# Minibinder variants against bacterial ribosomal protein uL29

The target was the bacterial large ribosomal subunit protein uL29.

Target sequence: MKMNEMRDLTLQELEAKEREMAEELFNMKLRHGLGQLDNPLNIRKARRDLARIKSLLSERQQERAQ

Starting binder: SPYDDFTPAEHEAKMAELRAQIQGIIPQVQREPDPRRQARLARQIIPLIRELVDAVSPADPGEKAKVRGLIRLTEGRLRRVEARI

Predicted starting complex, target first:
Amino acid sequence: MKMNEMRDLTLQELEAKEREMAEELFNMKLRHGLGQLDNPLNIRKARRDLARIKSLLSERQQERAQ
Amino acid sequence: SPYDDFTPAEHEAKMAELRAQIQGIIPQVQREPDPRRQARLARQIIPLIRELVDAVSPADPGEKAKVRGLIRLTEGRLRRVEARI
């Protein structure tokens, strides 16, 4: 999902997306450590996307407080 | 360790068995909507990973260290899930 598409989500949708991606990242990391043939670039991409979602959540919470 | 006297083939068989058990639980944790039940499922994974550390062949200490790291990963996930209860 692109950054512009994430900006169109409601706060509730963005929070749900953050949880979904965090769970997916955990499962990727666990499967990878167990010897599954996962692409490690997918883990790196998932980490980056999660960080972007968390930054957007923080930005929106600051905007609501002003 | 109960696996210290295993042959290399016995180590591989036991590791494969434990990996399969853990991998069977992972999708259940991901799809469980109740955080209490999700935490209980995730807690089942930790002793299996500890047993997997013991089952790793002594000829592969790098793998043993890697599997120990999965304990920390799973404990961190568990704390995040428990915070939602």
């Amino acid at each position: 999902m692109k950054m512009n598409e994430m900006r169109d989500l409601t706060l509730q949708e963005l929070e749900a997306k953050e949880r979904e991606m965090a769970e997916e990242l955990f499962n990727m990391k666990l499967r990878h450590g167990l010897g599954q043939l996962d692409n490690p670039l997918n883990i790196r991409k998932a980490r980056r996307d999660l960080a972007r979602i968390k930054s957007l959540l923080s930005e929106r919470q600051q905007e609501r407080a002003q | 360790s109960p696996y210290d006297d295993f042959t290399p083939a016995e180590h591989e068989a036991k590791m494969a068995e434990l990996r399969a058990q853990i991998q069977g639980i992972i999708p259940q944790v991901q799809r469980e909507p109740d955080p209490r039940r999700q935490a209980r499922l995730a807690r089942q994974i930790i002793p299996l990973i500890r047993e997997l550390v013991d089952a790793v062949s002594p000829a592969d200490p790098g793998e043993k260290a890697k599997v120990r790291g999965l304990i920390r990963l799973t404990e961190g996930r568990l704390r995040r899930v428990e915070a939602r209860i």

None of these binders was made or assayed, so every structure and binding effect here is a prediction.

## Helices 1 and 3 opposite target Leu34 and Phe26

When we changed binder isoleucine 22 to arginine, we saw far looser predicted binding. In the starting design, which served as the baseline, Ile22 on helix 1 rested against target Leu34. The variant had no reliable bound position, plausibly because a long, charged side chain was a poor partner for that leucine.

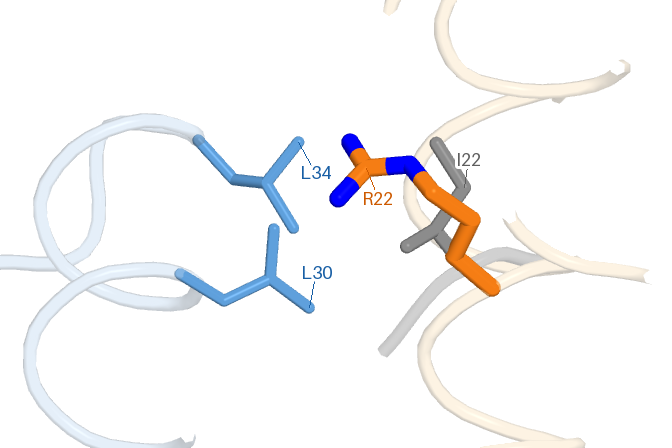
Isoleucine 22 to arginine, overlaid on the baseline pose, with the old side chain in gray, the new one in orange, and target Leu30 and Leu34 in blue. These views use one predicted model apiece and draw its polar contacts as dashes; only those that persist from model to model count as bonds in the text.

With binder arginine 77 changed to leucine, predicted binding went up. Arg77 on helix 3 had lain against target Glu23 and Phe26, and Leu77 kept the Phe26 contact, probably as a better match for the nonpolar ring. Farther along the helix, binder Arg80 gained a salt bridge to target Glu18 and a contact with target Ala22, while binder Arg84 paired with target Glu23. This variant became the baseline.

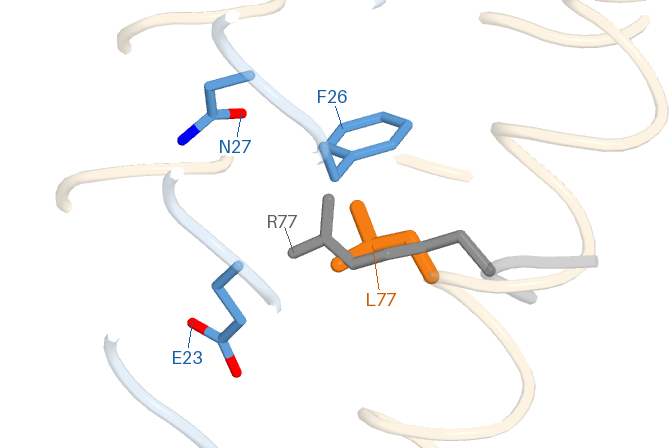
Arginine 77 to leucine, with target Glu23, Phe26 and Asn27.

Where binder threonine 74 was changed to leucine, computed affinity fell steeply. Thr74 on helix 3 had only grazed target Phe26 and Leu30, and with leucine the binder could not be placed with confidence. The light contact apparently did not mean there was room for a larger residue.

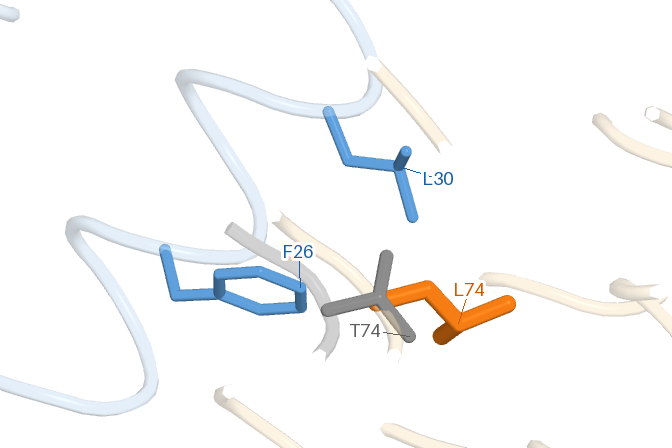
Threonine 74 to leucine, with target Phe26 and Leu30.

Changing binder arginine 19 to tyrosine greatly decreased predicted affinity. From helix 1, the arginine had leaned on target Leu34 and hydrogen-bonded to its backbone. No dependable complex emerged with tyrosine, whose rigid ring may have been unable to follow the same path.

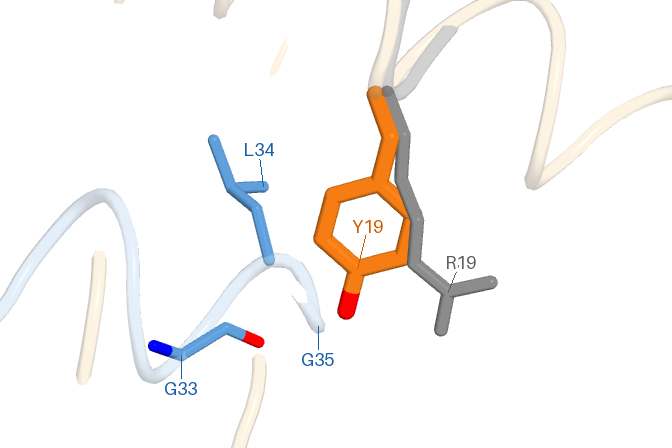
Binder arginine 19 to tyrosine, overlaid on the baseline pose, with target Gly33, Leu34 and Gly35.

Modelled binding worsened sharply with binder leucine 73 changed to tyrosine. Leu73 on helix 3 had nestled among target Phe26, Lys29 and Leu30, whereas the variant lacked a convincing bound arrangement. Either the ring's bulk or its polar hydroxyl could have been responsible.

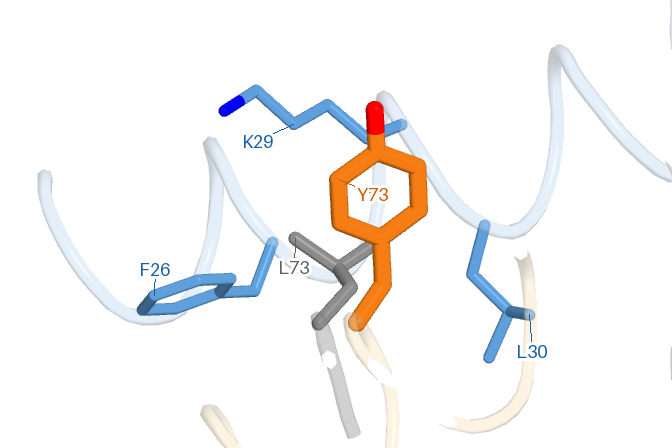
Leucine 73 to tyrosine, with target Phe26, Lys29 and Leu30.

## Helix 2 and the neighboring nonpolar patch

According to the structural model, changing binder glutamine 38 to tyrosine decreased binding. Gln38 on helix 2 had brushed target Glu23, and Tyr38 only skimmed target Glu23 and Asn27. Elsewhere, binder Gln23 gained a hydrogen bond to the backbone of target Leu34 and a contact with target Gln36, while binder Arg80 left target Ala22. These mixed changes did not clearly explain the loss.

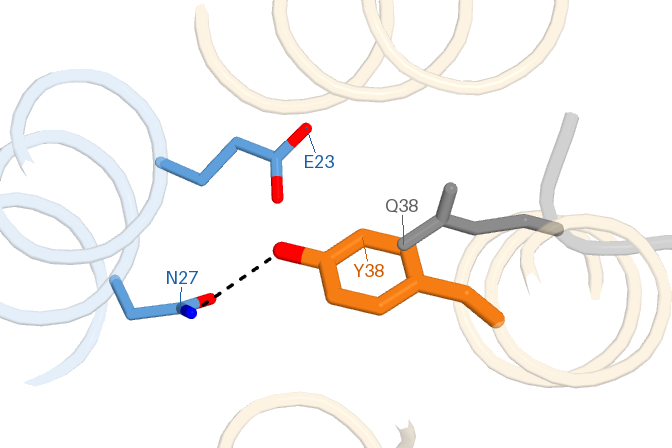
Glutamine 38 to tyrosine, with target Glu23 and Asn27.

When we changed binder leucine 73 to phenylalanine, predicted binding became much looser. Leucine's fit among target Phe26, Lys29 and Leu30 again gave way to an uncertain complex. Since phenylalanine has no hydroxyl, the size and flat shape of the ring were the likelier problem in both aromatic variants.

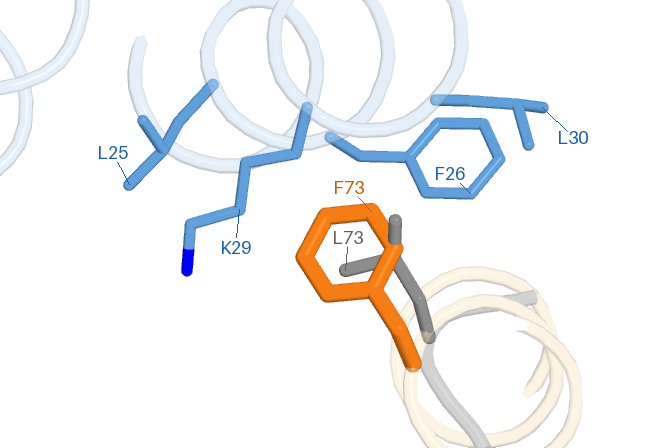
Leucine 73 to phenylalanine, overlaid on the baseline pose, with target Leu25, Phe26, Lys29 and Leu30.

With binder glutamine 38 changed to lysine, expected binding stayed about the same. Lys38 turned a faint contact with target Glu23 into a salt bridge. Such pairs often gain little at a protein surface, where both charges are already well hydrated, and that may have applied here. The baseline kept Gln38.

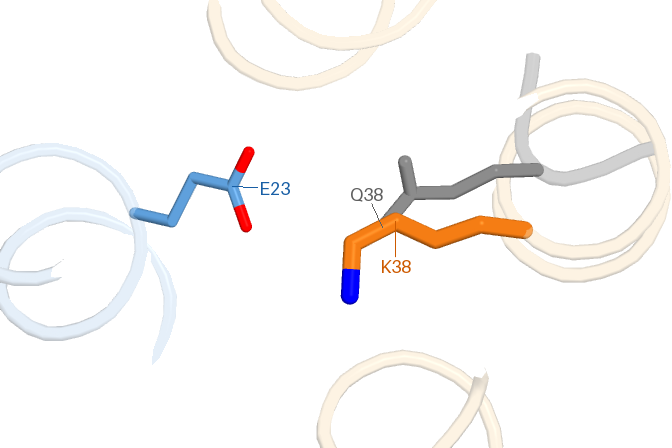
Glutamine 38 to lysine, with target Glu23.

Where binder isoleucine 22 was changed to tryptophan, predicted affinity dropped a long way. Ile22 had sat against target Leu34, and the variant could not be positioned reliably. Together with the arginine result, this suggested that the site needed a compact side chain and that being hydrophobic was not enough.

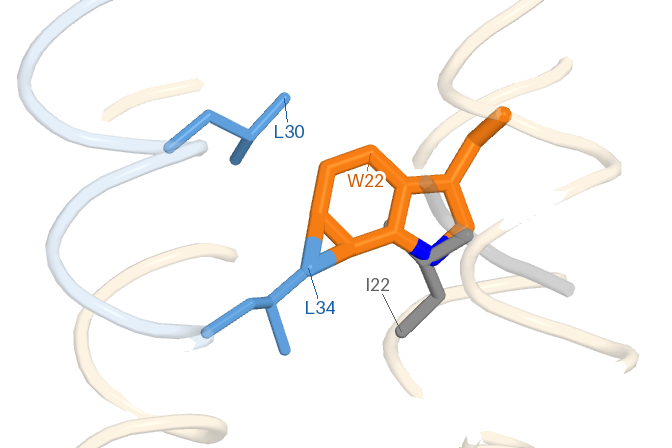
Isoleucine 22 to tryptophan, with target Leu30 and Leu34.

## Around target Leu34 and Glu23

Changing binder glutamine 23 to leucine increased computed affinity. In the baseline, Gln23 on helix 1 had touched only target Leu34, whereas Leu23 lay against target Arg31, Leu34 and Gln36. It probably extended the nonpolar patch, since even arginine and glutamine offer carbon stretches for a leucine to cover. Leu23 joined Leu77 in the baseline.

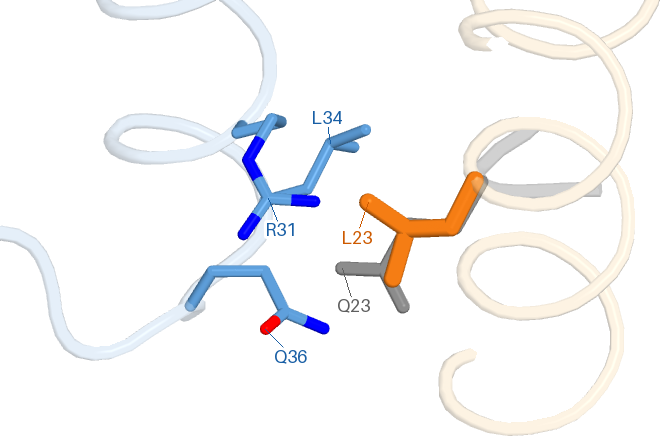
Glutamine 23 to leucine, with target Arg31, Leu34 and Gln36.

Predicted binding worsened severely with binder arginine 19 changed to glutamate. The arginine had still rested on target Leu34 in this baseline, and no trustworthy complex formed without it. Glutamate is shorter and oppositely charged. As tyrosine had also fared badly, arginine's flexible reach, its positive tip or both seemed to matter.

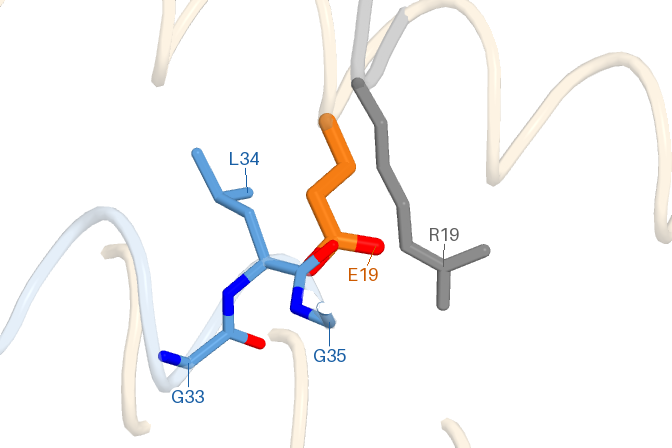
Binder arginine 19 to glutamate, overlaid on the baseline pose, with target Gly33, Leu34 and Gly35.

In the structural model, changing binder glutamine 38 to arginine decreased binding. Gln38 had by now formed a hydrogen bond with target Glu23, and Arg38 replaced it with a salt bridge. That exchange did not account for the decline, but as with lysine, adding a charge pair brought no predicted benefit.

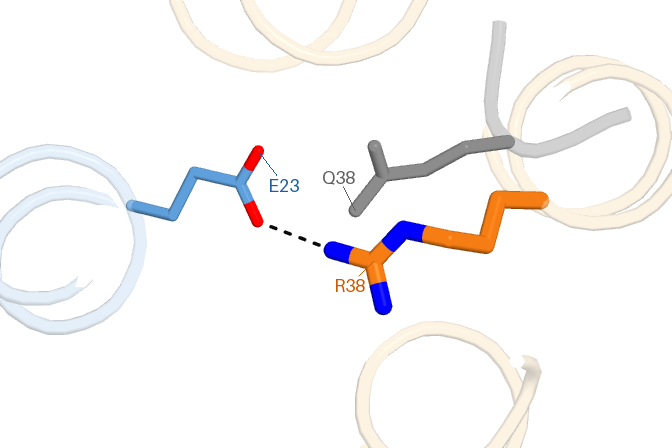
Glutamine 38 to arginine, with target Glu23.

When we changed binder leucine 70 to lysine, we saw far weaker modelled binding. Leu70 on helix 3 had covered target Leu30, Gly33 and Leu34, and the variant had no well-defined place on the target. Lysine would probably have buried a charge on a surface with nothing to balance it.

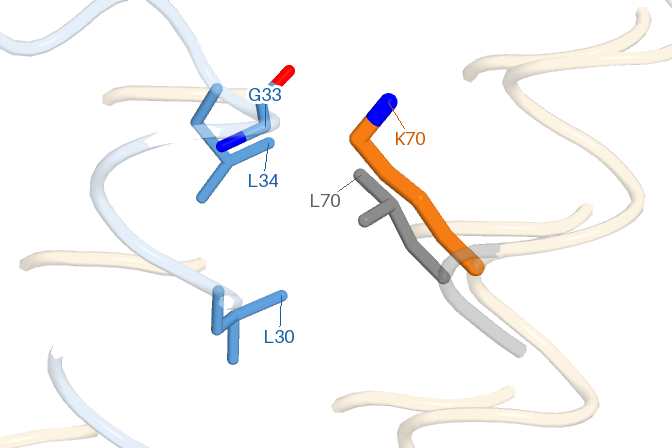
Leucine 70 to lysine, overlaid on the baseline pose, with target Leu30, Gly33 and Leu34.

## Along the target helix from Arg19 to Leu30

With binder leucine 77 changed to valine, predicted binding went down sharply. Leu77 had reached both target Glu23 and Phe26 in this baseline. Val77 met only Phe26, and binder Gln38 lost its hydrogen bond to target Glu23. Valine's shorter reach and its weaker preference for helices may both have contributed.

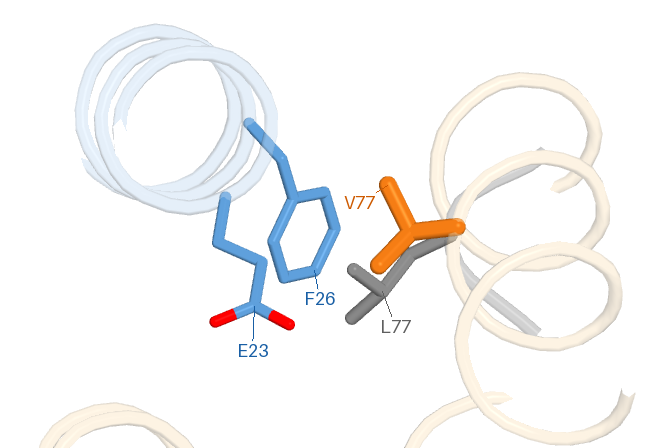
Leucine 77 to valine, with target Glu23 and Phe26.

Where binder leucine 73 was changed to methionine, computed affinity fell. Met73 kept the contact with target Lys29 but gave up target Phe26 and Leu30. The flexible chain was tolerated better than either aromatic ring, yet leucine's branched shape appeared to fill the site best.

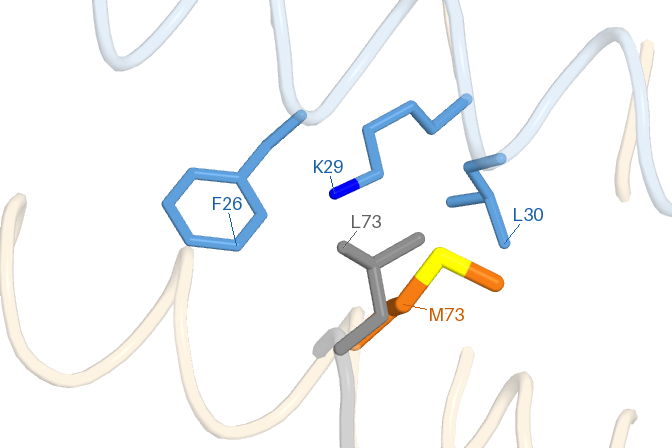
Leucine 73 to methionine, with target Phe26, Lys29 and Leu30.

Changing binder isoleucine 49 to valine decreased predicted affinity. Ile49 on helix 2 had just reached target Leu30, and Val49, one carbon smaller, made no consistent target contact. The missing carbon may have mattered for that light touch or for support within the binder's own core.

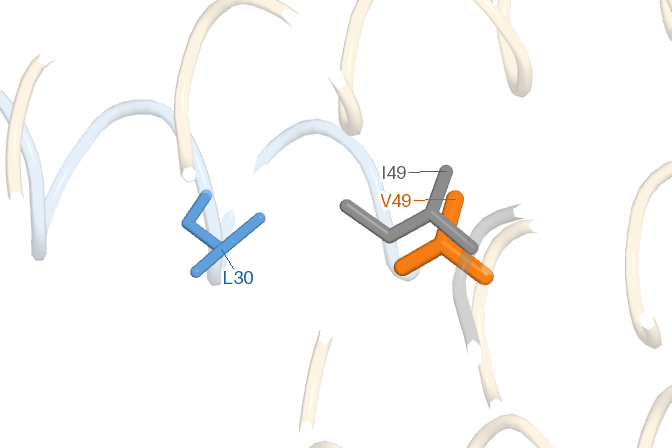
Isoleucine 49 to valine, with target Leu30.

Expected binding worsened with binder arginine 84 changed to leucine. Near the end of helix 3, Arg84 had lain against target Arg19, despite their like charges, and formed a salt bridge with target Glu23. Leu84 still touched target Arg19, but the bridge was gone and binder Leu77 also lost contact with target Glu23. Those losses seemed to outweigh any relief from repulsion.

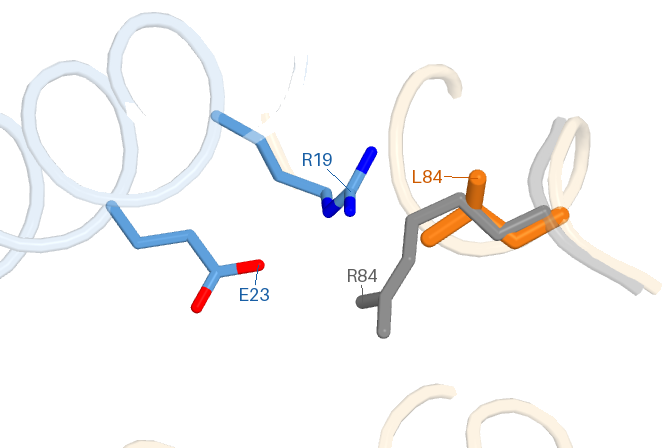
Arginine 84 to leucine, with target Arg19 and Glu23.

According to the structural model, changing binder glutamine 30 to methionine increased binding. Gln30 on helix 1 had hydrogen-bonded to target Glu24 and touched target Asn27. Met30 lay along target Glu23 and Asn27, while binder Ile26 lost its contact with that asparagine. The broader packing was apparently worth more than the hydrogen bond, and Met30 was carried into the baseline.

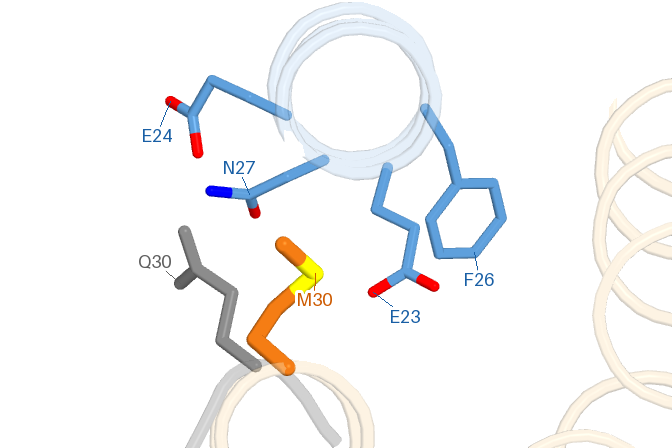
Glutamine 30 to methionine, with target Glu23, Glu24, Phe26 and Asn27.

When we changed binder threonine 74 to tyrosine, predicted binding became far looser. Thr74 had rested on target Phe26, whereas Tyr74 hydrogen-bonded to target Asn27 and pressed on target Leu30. Binder Ile26 regained target Asn27, but binder Ile45 lost target Leu30. As with leucine at this position, the extra bulk probably disturbed the surrounding fit.

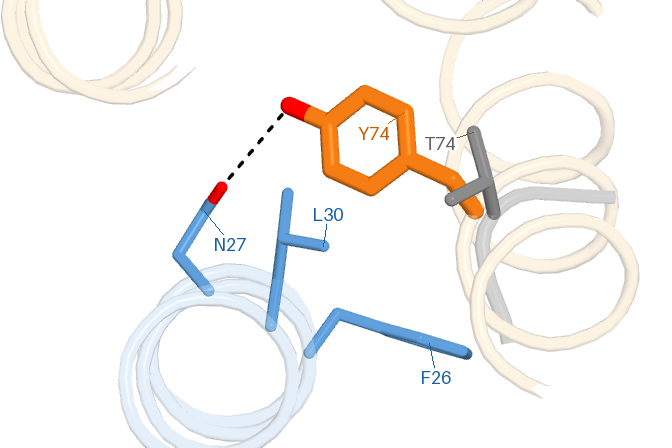
Threonine 74 to tyrosine, with target Phe26, Asn27 and Leu30.

## The whole interface

The best design carried three substitutions: glutamine 23 to leucine, glutamine 30 to methionine and arginine 77 to leucine. It was predicted to bind far better than the starting design, and its interface was modelled with confidence.

Final binder: SPYDDFTPAEHEAKMAELRAQILGIIPQVMREPDPRRQARLARQIIPLIRELVDAVSPADPGEKAKVRGLIRLTEGLLRRVEARI

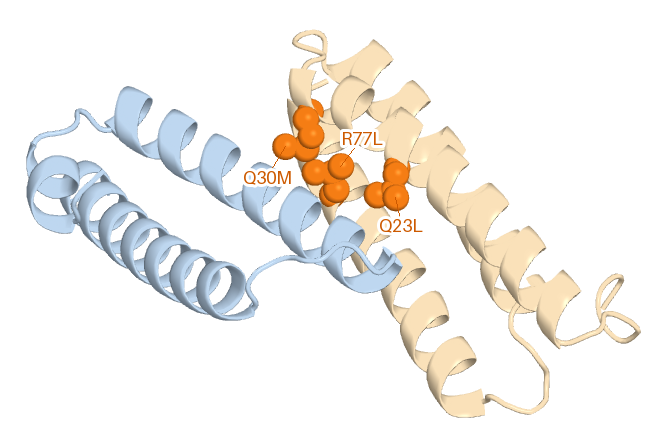
The final complex, with the target in pale blue, the binder in pale orange, and the substituted side chains Leu23, Met30 and Leu77 as orange spheres.

The predictions favored a closely fitted, largely aliphatic surface over target Phe26, Leu30 and Leu34. Binder Ile22, Leu70, Leu73 and Leu77 carried that surface, with Ile26 and Ile45 also meeting target Leu30 and Ile49 preferred to valine nearby. Binder position 74 did best with the small threonine, and position 19 with arginine alongside target Leu34.

Around this patch, the predictions preferred leucine at binder position 23 and methionine at 30 to glutamine. Polar residues still had a place: no substitution improved on binder Gln38 opposite target Glu23, and arginine did better than leucine at binder position 84. Binder Arg80 paired with target Glu18, though it was never varied.

The changes to avoid, by these predictions, were charges at binder positions 22 and 70, aromatic rings at 19, 22, 38, 73 and 74, and glutamate at 19. Extra bulk at 74, methionine at 73 and shortening to valine at 49 or 77 were also disfavored. A new salt bridge or hydrogen bond was not enough to raise predicted binding, and each gain came from a nonpolar side chain whose size and shape appeared to suit its site.